# Side-chain recognition between a minibinder and THEM4

The surface that this minibinder covers on the actinomycete acyl-coenzyme A thioesterase THEM4 centres on the end of a helix and the loop that follows it. Loops from the target's N-terminal region lie to one side, and a pair of phenylalanines near its C-terminus to the other. The 63-residue binder meets this surface mainly through its first and third helices. All structures and binding outcomes described here are computed predictions, and none comes from an experiment.

Target sequence: MLAGWRQDPDVSRGVGATLPSHHSHCLGCGAENPHGHHLVVTRNAPDTVVATHTFDARHVGAPGIAHGGAVATVFDDLFGFLLYSIGDLAVTRKLDVEYLSPVLLGLEYTLQASIAERAGRKIHMAATLQASDGALVARSGALFVTVDFEHFKGPGRPS

Starting binder sequence: QRPEDLSVSEFKKLAKEKRRNGTWTEEDAAANDIMYRRAKRRGDEIAAYLLMKIKYANAEALR

Folding the sequences together gives this model.
């Protein structure tokens, strides 16, 4: 193989790459889930991911306003993509969301999440939801905790 | 022993160590791909999920 040249940072899996969805039917990013948000998430720095998202009638919480749980879903899903920077399995221990302004249906928002701190098995993450004019509309923090591969194979879990 | 002959749990540990100390190679990446394809063929979606995260984490280390 003439691969020496191809060992270069032109690797599609580095910064700039679109990251694989968590599952084809994931509520946040699964392209095959008709009820899902269909997030497409890109790595824009080693520990940072971004996406754009427009909430629609499937995500109504109040007239013209996205459900707070739908906003939380896209934050939680986005945080999961940071595990591509870790190379491990982890589960959400805590998710907090601060709703600063109404999230309106039909408008495009920008999501950004990053790893804030890593300490042993704990991964602290932070994210923002910004309107097209740059206004901060919501923000989120999460604590993810790494788990062993065998933990995921427990009773009642998909294999 | 070849890297792709390790258990998935053992391979994860090896990959983290090689990322940390800068010794991840193209042979390791090829083993990761082999293990991923094996996991997909046997329907082990959790293993496939983990191996894909390892692939992306160590792609950054090669830069």
């Amino acid at each position: 193989m003439l691969a020496g040249w191809r060992q270069d940072p032109d690797v599609s899996r580095g910064v700039g790459a679109t990251l694989p969805s968590h599952h084809s039917h994931c509520l946040g990013c699964g392209a095959e889930n008709p009820h899902g948000h269909h997030l497409v998430v890109t790595r824009n720095a080693p520990d940072t991911v971004v996406a754009t998202h427009t909430f629609d009638a499937r995500h109504v919480g109040a007239p013209g306003i996205a459900h707070g749980g739908a906003v939380a879903t896209v934050f939680d899903d986005l945080f999961g993509f940071l595990l591509y920077s870790i190379g491990d399995l982890a589960v959400t221990r805590k998710l907090d969301v601060e709703y600063l302004s109404p999230v309106l249906l039909g408008l495009e928002y920008t999501l950004q999440a990053s790893i804030a701190e890593r300490a042993g098995r704990k991964i602290h993450m932070a994210a923002t939801l910004q309107a097209s004019d740059g206004a901060l509309v919501a923000r989120s923090g999460a604590l993810f905790v790494t788990v062993d591969f065998e933990h995921f194979k427990g009773p009642g879990r998909p294999s | 022993q070849r890297p792709e002959d390790l258990s998935v749990s053992e391979f994860k540990k090896l990959a983290k160590e090689k990322r940390r100390n800068g010794t991840w190679t193209e042979e390791d990446a090829a083993a990761n791909d082999i293990m991923y394809r094996r996991a997909k063929r046997r329907g082990d979606e959790i293993a496939a999920y983990l191996l894909m995260k390892i692939k992306y984490a160590n792609a950054e280390a090669l830069r």

Each variant makes one or two replacements in the reference, the best binder up to that point, and is compared with it. Replaced residues belong to the binder, and the residues they touch belong to the target.

## 1. K16D

Lys16, in helix 1, rests against target Asp88 and forms a salt bridge with it. K16D reverses its charge.

Predicted binding is essentially unchanged, and the starting design remains the reference. Asp16 lies near the like-charged Asp88, the binder shifts, and binder Ala59 gains contact with target Arg13. The salt bridge from position 16 appears dispensable, perhaps because binder Lys12 also pairs with Asp88.

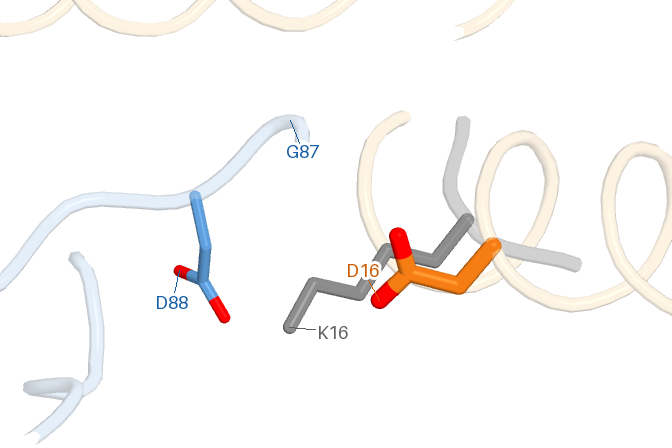
K16D beside target Gly87 and Asp88, with the old side chain in gray, the new one in orange and target residues in blue. Here and below, any dashes link polar atoms that lie close in one sampled model; the description keeps to bonds found in a majority of the models.

## 2. E45L/L50D

Both replacements fall in helix 3. Glu45 only grazes target Ser159, whereas Leu50 nestles against Asp88, Leu89 and Phe149.

Predicted binding is greatly reduced, and no reliable arrangement of the complex emerges. L50D is the likelier cause, since it would put a carboxylate against two hydrophobic side chains and another acid, but E45L may contribute.

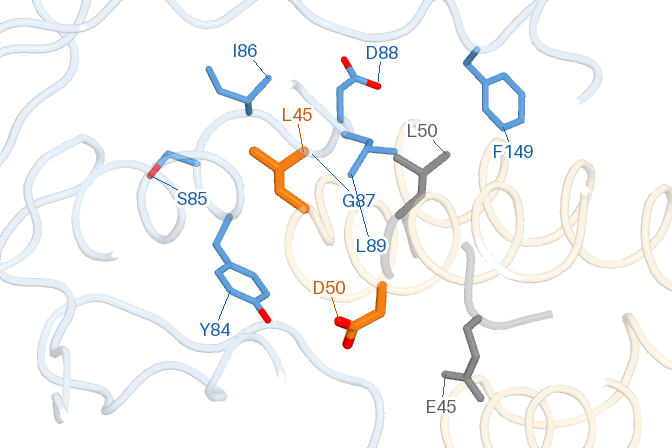
L50D and E45L, with target Tyr84 through Leu89 and Phe149.

## 3. K16Y/K55R

Tyrosine replaces Lys16, the salt-bridge partner of target Asp88. Arginine replaces Lys55, a helix 3 residue with no lasting hold on the target.

The pair is predicted to boost binding and becomes the reference. Tyr16 merely brushes target Arg118, while Arg55 lies against Trp5 and Arg13, despite sharing the latter's charge. A flat guanidinium group packs well against aromatic rings, which may explain the gain, although neither replacement is tested alone.

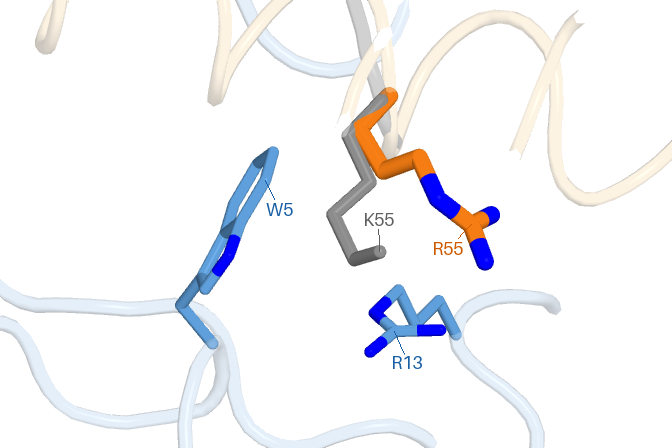
K55R with target Trp5 and Arg13.

## 4. L50M/E60D

L50M puts a flexible chain where leucine meets target Asp88, Leu89 and Phe149. E60D shortens a glutamate, late in helix 3, that touches Gly14 and hydrogen-bonds to the Val15 backbone.

Together they are predicted to destabilize the complex severely, leaving the binder's position uncertain. Methionine may fit the leucine site poorly, or aspartate may fall short of the backbone. Chemically similar residues can still differ in shape and reach.

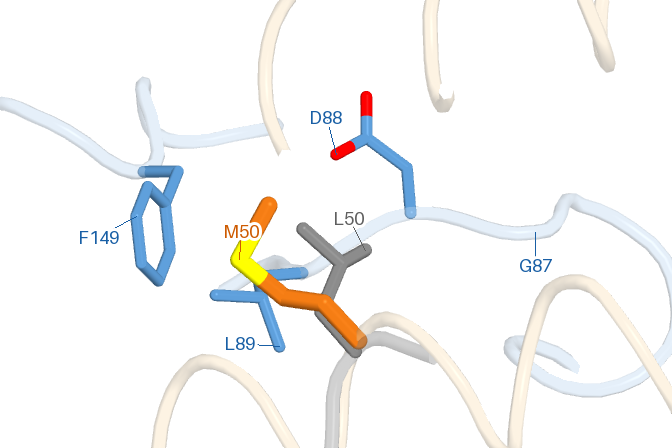
L50M superposed on the reference pose, with target Gly87, Asp88, Leu89 and Phe149.

## 5. K12R/Y56F

Lys12 of helix 1 forms a salt bridge with target Asp88. Tyr56 of helix 3 sits among Arg13, Leu19, Pro20 and Tyr84, hydrogen-bonding to the Gly4 backbone and, through its own backbone, to Arg43. The variant enlarges the first residue and removes the hydroxyl from the second.

Predicted binding falls sharply, with no dependable pose. The hydroxyl may be an important polar anchor, though a poor fit of Arg12 is also possible.

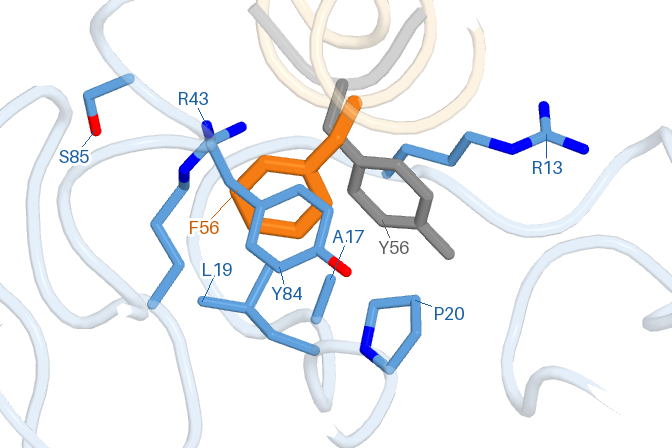
Y56F superposed on the reference pose, with target Arg13, Leu19, Pro20, Arg43 and Tyr84.

## 6. M52K

Met52, in helix 3, contacts target Leu2, Trp5, Pro20 and Tyr84. M52K introduces another unbranched chain, this one ending in a charge.

The replacement is predicted to diminish binding and is not retained. Lys52 still meets Trp5, Pro20 and Tyr84 but loses Leu2. Its methylene groups seem to stand in only partly for methionine in this largely nonpolar setting.

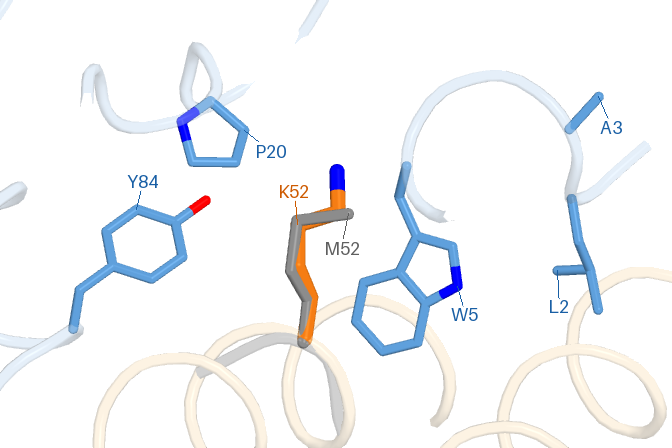
M52K among target Leu2, Trp5, Pro20 and Tyr84.

## 7. Y56I

Y56I puts a short, branched side chain in place of the ring that spans target Arg13, Leu19, Pro20 and Tyr84.

Predicted binding is reduced. Ile56 reaches only Pro20 and Tyr84, and the hydrogen bonds to Gly4 and Arg43 disappear. Binder Asp33 also loses target Trp5. New contacts from binder Lys53 to Leu89 and from binder Ala59 to Ser12 apparently cannot make up for tyrosine's reach and polarity.

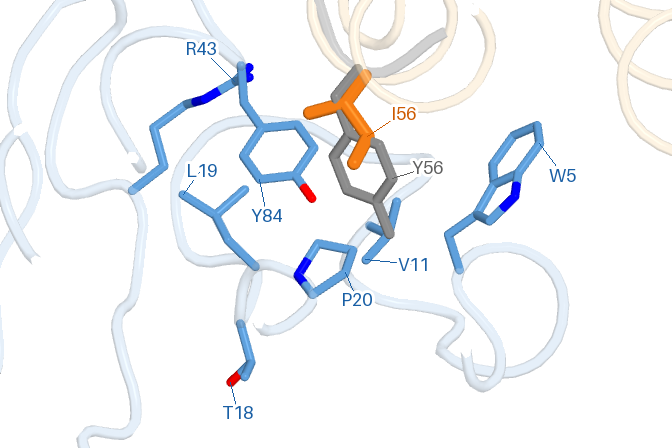
Y56I with target Leu19, Pro20, Arg43 and Tyr84.

## 8. L51F/K53A

In helix 3, L51F enlarges a residue that scarcely reaches target Trp5. K53A truncates one that lies along Leu83, Tyr84 and Gly87.

Predicted binding stays about the same, so the reference stands. Phe51 finds no steady partner, and Ala53 keeps Tyr84 and Gly87. Binder Asp44 and Tyr49 pick up Phe149 and Leu83, respectively, while binder Leu50 loses Phe149. Position 53 seems not to need a charge, although compensation between the replacements is possible.

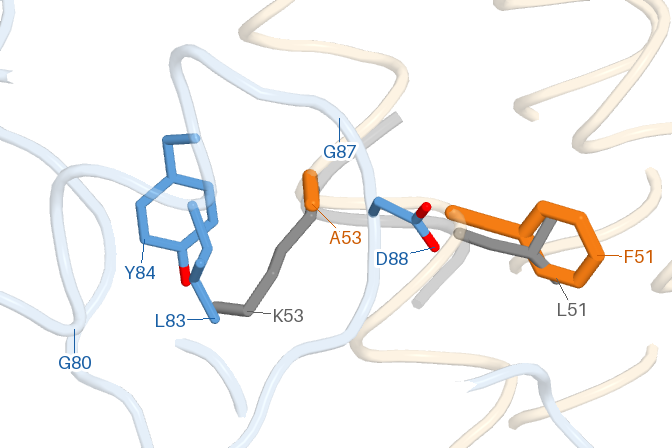
K53A and L51F, with target Leu83, Tyr84, Gly87 and Asp88.

## 9. A59S

Ala59, near the end of helix 3, touches target Arg13. A59S adds a single hydroxyl.

This is predicted to diminish binding greatly. The binder adopts a different pose, in which Ser59 just skims target Phe149. Serine is more polar than alanine and less favorable in a helix, but the contacts do not explain so large an effect.

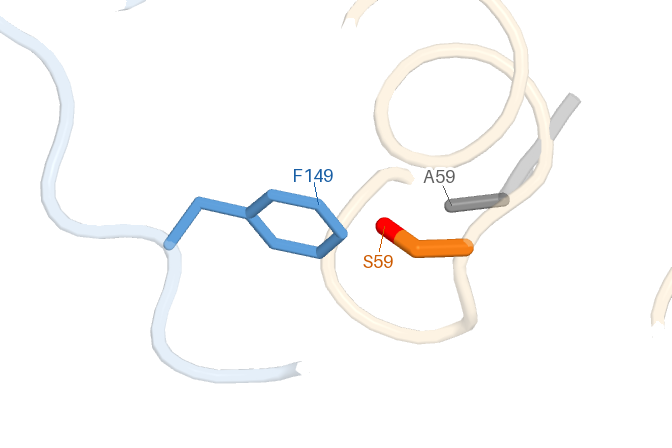
A59S near target Phe149, with the old binder superposed on the new pose.

## 10. L50N/M52V

L50N brings an amide to the leucine site on target Asp88, Leu89 and Phe149. M52V shortens the side chain that reaches Leu2, Trp5, Pro20 and Tyr84.

A large loss of predicted binding follows, and the binder cannot be placed with confidence. Both replacements probably sacrifice nonpolar packing, and both introduce residues less suited to a helix. Their effects cannot be separated.

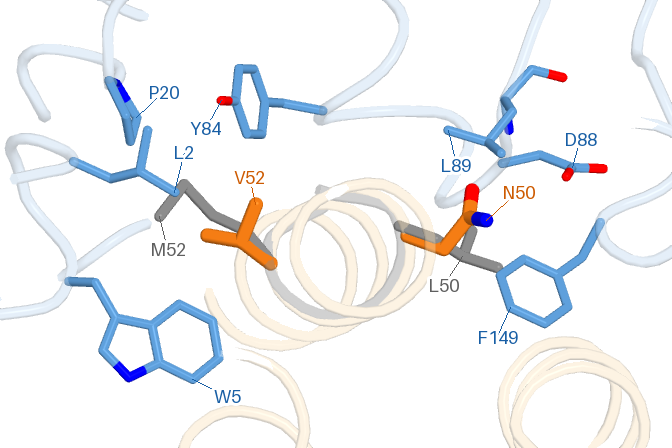
M52V and L50N superposed on the reference pose, with target Trp5, Pro20, Tyr84, Leu89 and Phe149.

## 11. K12N/Y16W

K12N removes the charge that pairs with target Asp88. One helical turn away, Y16W enlarges a ring in marginal contact with Arg118.

The variant is predicted to destabilize the complex. The binder settles differently, with Asn12 hydrogen-bonded to the backbone of target His22 and Trp16 against His23. Losing the remaining salt bridge to Asp88 may release helix 1, or tryptophan may favor the other site.

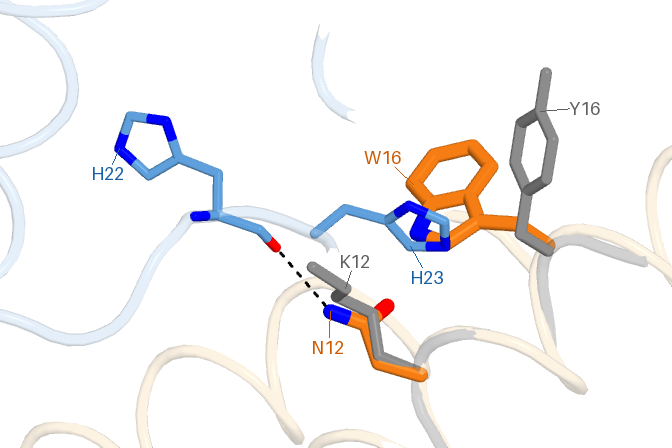
K12N and Y16W near target His22 and His23, with the old binder superposed on the new pose.

## 12. V8F/R63W

Val8 of helix 1 leans on target Phe149, and the terminal Arg63 lightly touches Ser12, Gly14 and Val15. Both become large aromatic residues.

Predicted binding is much reduced, and no well-defined complex results. Phe8 may crowd Phe149, which binder Ile46, Ala47 and Leu50 already contact, though the terminal tryptophan could share the blame.

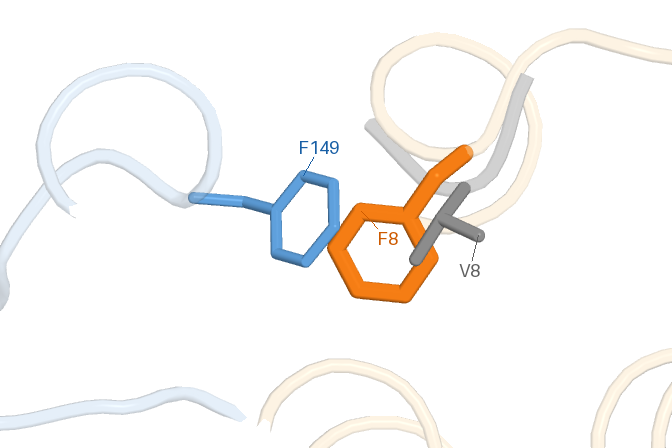
V8F superposed on the reference pose, beside target Phe149.

## 13. Y16N/R19K

Asparagine replaces Tyr16, at the fringe of target Arg118. Lysine replaces Arg19 of helix 1, which hydrogen-bonds to the backbone of Ser85 and Ile86.

The combination is predicted to destabilize the complex strongly and yields no trustworthy pose. Arginine can donate hydrogen bonds across neighboring carbonyls at a helix end, a geometry that lysine may not reproduce. An effect of Asn16 cannot be excluded.

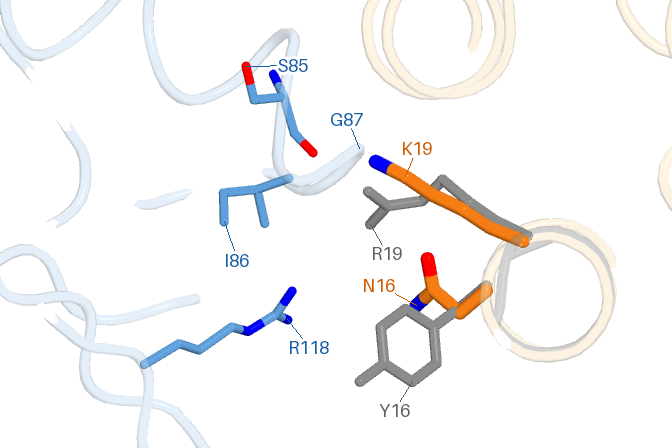
R19K and Y16N superposed on the reference pose, with target Ser85, Ile86, Gly87 and Arg118.

## 14. M52K/E60L

Lysine again replaces the methionine that contacts target Leu2, Trp5, Pro20 and Tyr84. Leucine replaces Glu60, the partner of Gly14 and the Val15 backbone.

Predicted binding is improved, and both replacements enter the reference. The binder shifts, placing Leu60 against Gly14, Arg43 and Pro46. Lys52 keeps Pro20 and Tyr84, while binder Asp33 loses Trp5. Because M52K alone is unfavorable in the same background, the gain points to E60L. Nonpolar packing here may be worth more than a hydrogen bond that requires partly desolvating a carboxylate.

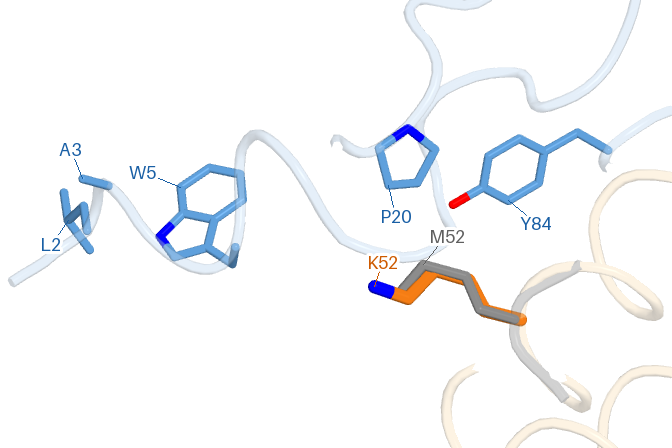
M52K with target Leu2, Trp5, Pro20 and Tyr84.

## 15. S9H/A59K

Ser9 of helix 1 hydrogen-bonds to target Glu150, and Ala59 rests on Arg13. Both small residues give way to larger ones.

Predicted binding drops steeply, leaving no clear placement for the binder. Histidine may disrupt the bond to Glu150, and lysine would bring bulk and positive charge toward Arg13. Either could account for the loss.

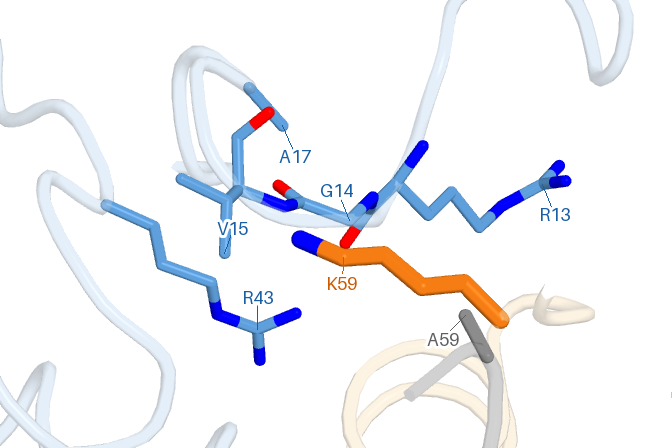
A59K superposed on the reference pose, with target Arg13, Gly14, Val15 and Arg43.

## 16. A57D

Ala57 of helix 3 lies against target Ser85, and its backbone hydrogen-bonds to that of Tyr84. A57D adds a carboxylate at this close approach.

This one replacement is predicted to diminish binding severely, and the pose becomes uncertain. Where two main chains meet, there is probably little room for a larger group or for the water that a charge needs.

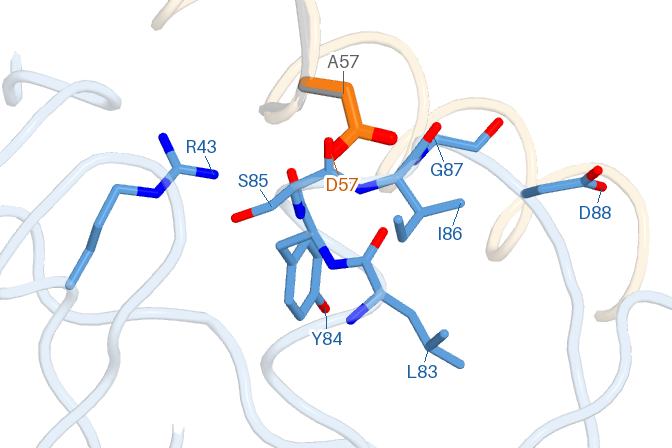
A57D superposed on the reference pose, with target Arg43 and Leu83 through Asp88.

## 17. L50A/A57F

L50A trims the side chain covering target Asp88, Leu89 and Phe149. A57F puts a ring where alanine meets Tyr84 and Ser85.

The complex is predicted to be far less stable, with no reliable geometry. A cavity at position 50 and a clash at position 57 are both plausible, and would agree with the other variants at these sites.

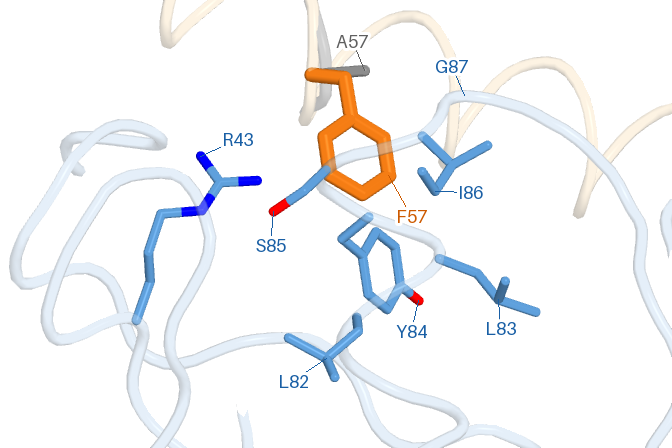
A57F superposed on the reference pose, with target Arg43 and Leu82 through Gly87.

## 18. K53L

Lys53 runs along target Leu83, Tyr84 and Gly87 without forming a salt bridge. K53L substitutes a branched hydrocarbon.

The replacement is predicted to stabilize the complex and is carried forward. Leu53 keeps those partners and adds Leu89, suggesting that this site rewards nonpolar bulk more than charge. Binder Asp33 regains target Trp5 and hydrogen-bonds to it. Binder Arg55 leaves the like-charged Arg13 and bonds to the Val11 backbone, which may also help, while binder Tyr56 loses its contact with Arg13.

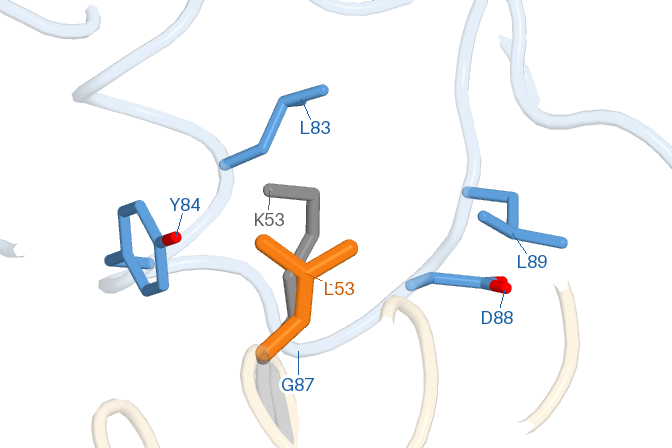
K53L among target Leu83, Tyr84, Gly87, Asp88 and Leu89.

## 19. R19Y/Y56W

Tyrosine replaces Arg19, which bonds to the backbone of target Ile86. Tryptophan replaces Tyr56, which now lies among Val11, Leu19, Pro20 and Tyr84 and hydrogen-bonds to Asp8 and, through its backbone, Arg43.

Predicted binding is greatly reduced, without a credible pose. The indole may be too large for the tyrosine site and lacks its hydroxyl, while Tyr19 may miss the target backbone. Neither effect is isolated.

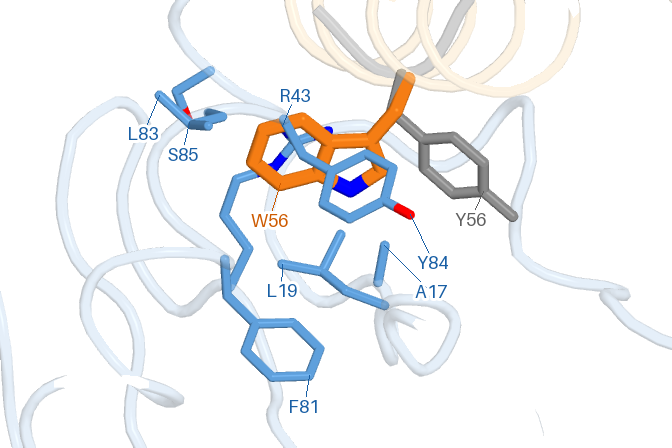
Y56W superposed on the reference pose, with target Leu19, Arg43, Tyr84 and Ser85.

## What the THEM4 surface favors

The best design is variant 18, which carries K16Y/M52K/K53L/K55R/E60L. Its predicted binding is greatly improved over the start, and its interface is modelled with confidence.

Final binder sequence: QRPEDLSVSEFKKLAYEKRRNGTWTEEDAAANDIMYRRAKRRGDEIAAYLLKLIRYANALALR

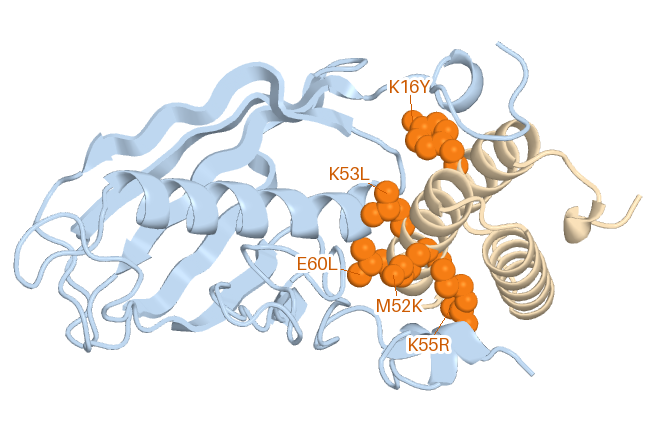
The final complex, with the target in pale blue, the binder in pale orange and side chains that differ from the start as orange spheres.

The predictions favor a largely nonpolar face on binder helix 3. Leu50 and Leu53 cover the target from Leu83 to Leu89, and Leu60 extends the packing to Arg43 and Pro46. Binder Val8, Ile46 and Ala47 join Leu50 around target Phe149. Position 56 does best with tyrosine, which supplies both a ring and a hydrogen bond, and positions 57 and 59 with alanine. Arginine at 55 suits target Trp5 and the backbone near it. Lysine at 52 is accommodated alongside Leu60 but is unfavorable on its own.

On helix 1, the favored designs keep binder Ser9, Lys12 and Arg19 as polar partners for target Glu150, Asp88 and the Ile86 backbone, though the evidence comes only from paired replacements. Position 16 needs no salt bridge.

The predictions argue most directly against aspartate at 57, serine at 59 and isoleucine at 56. Paired variants also discourage any departure from Leu50 and added bulk at 8 or 57. Even conservative exchanges deserve caution at the closely fitted positions.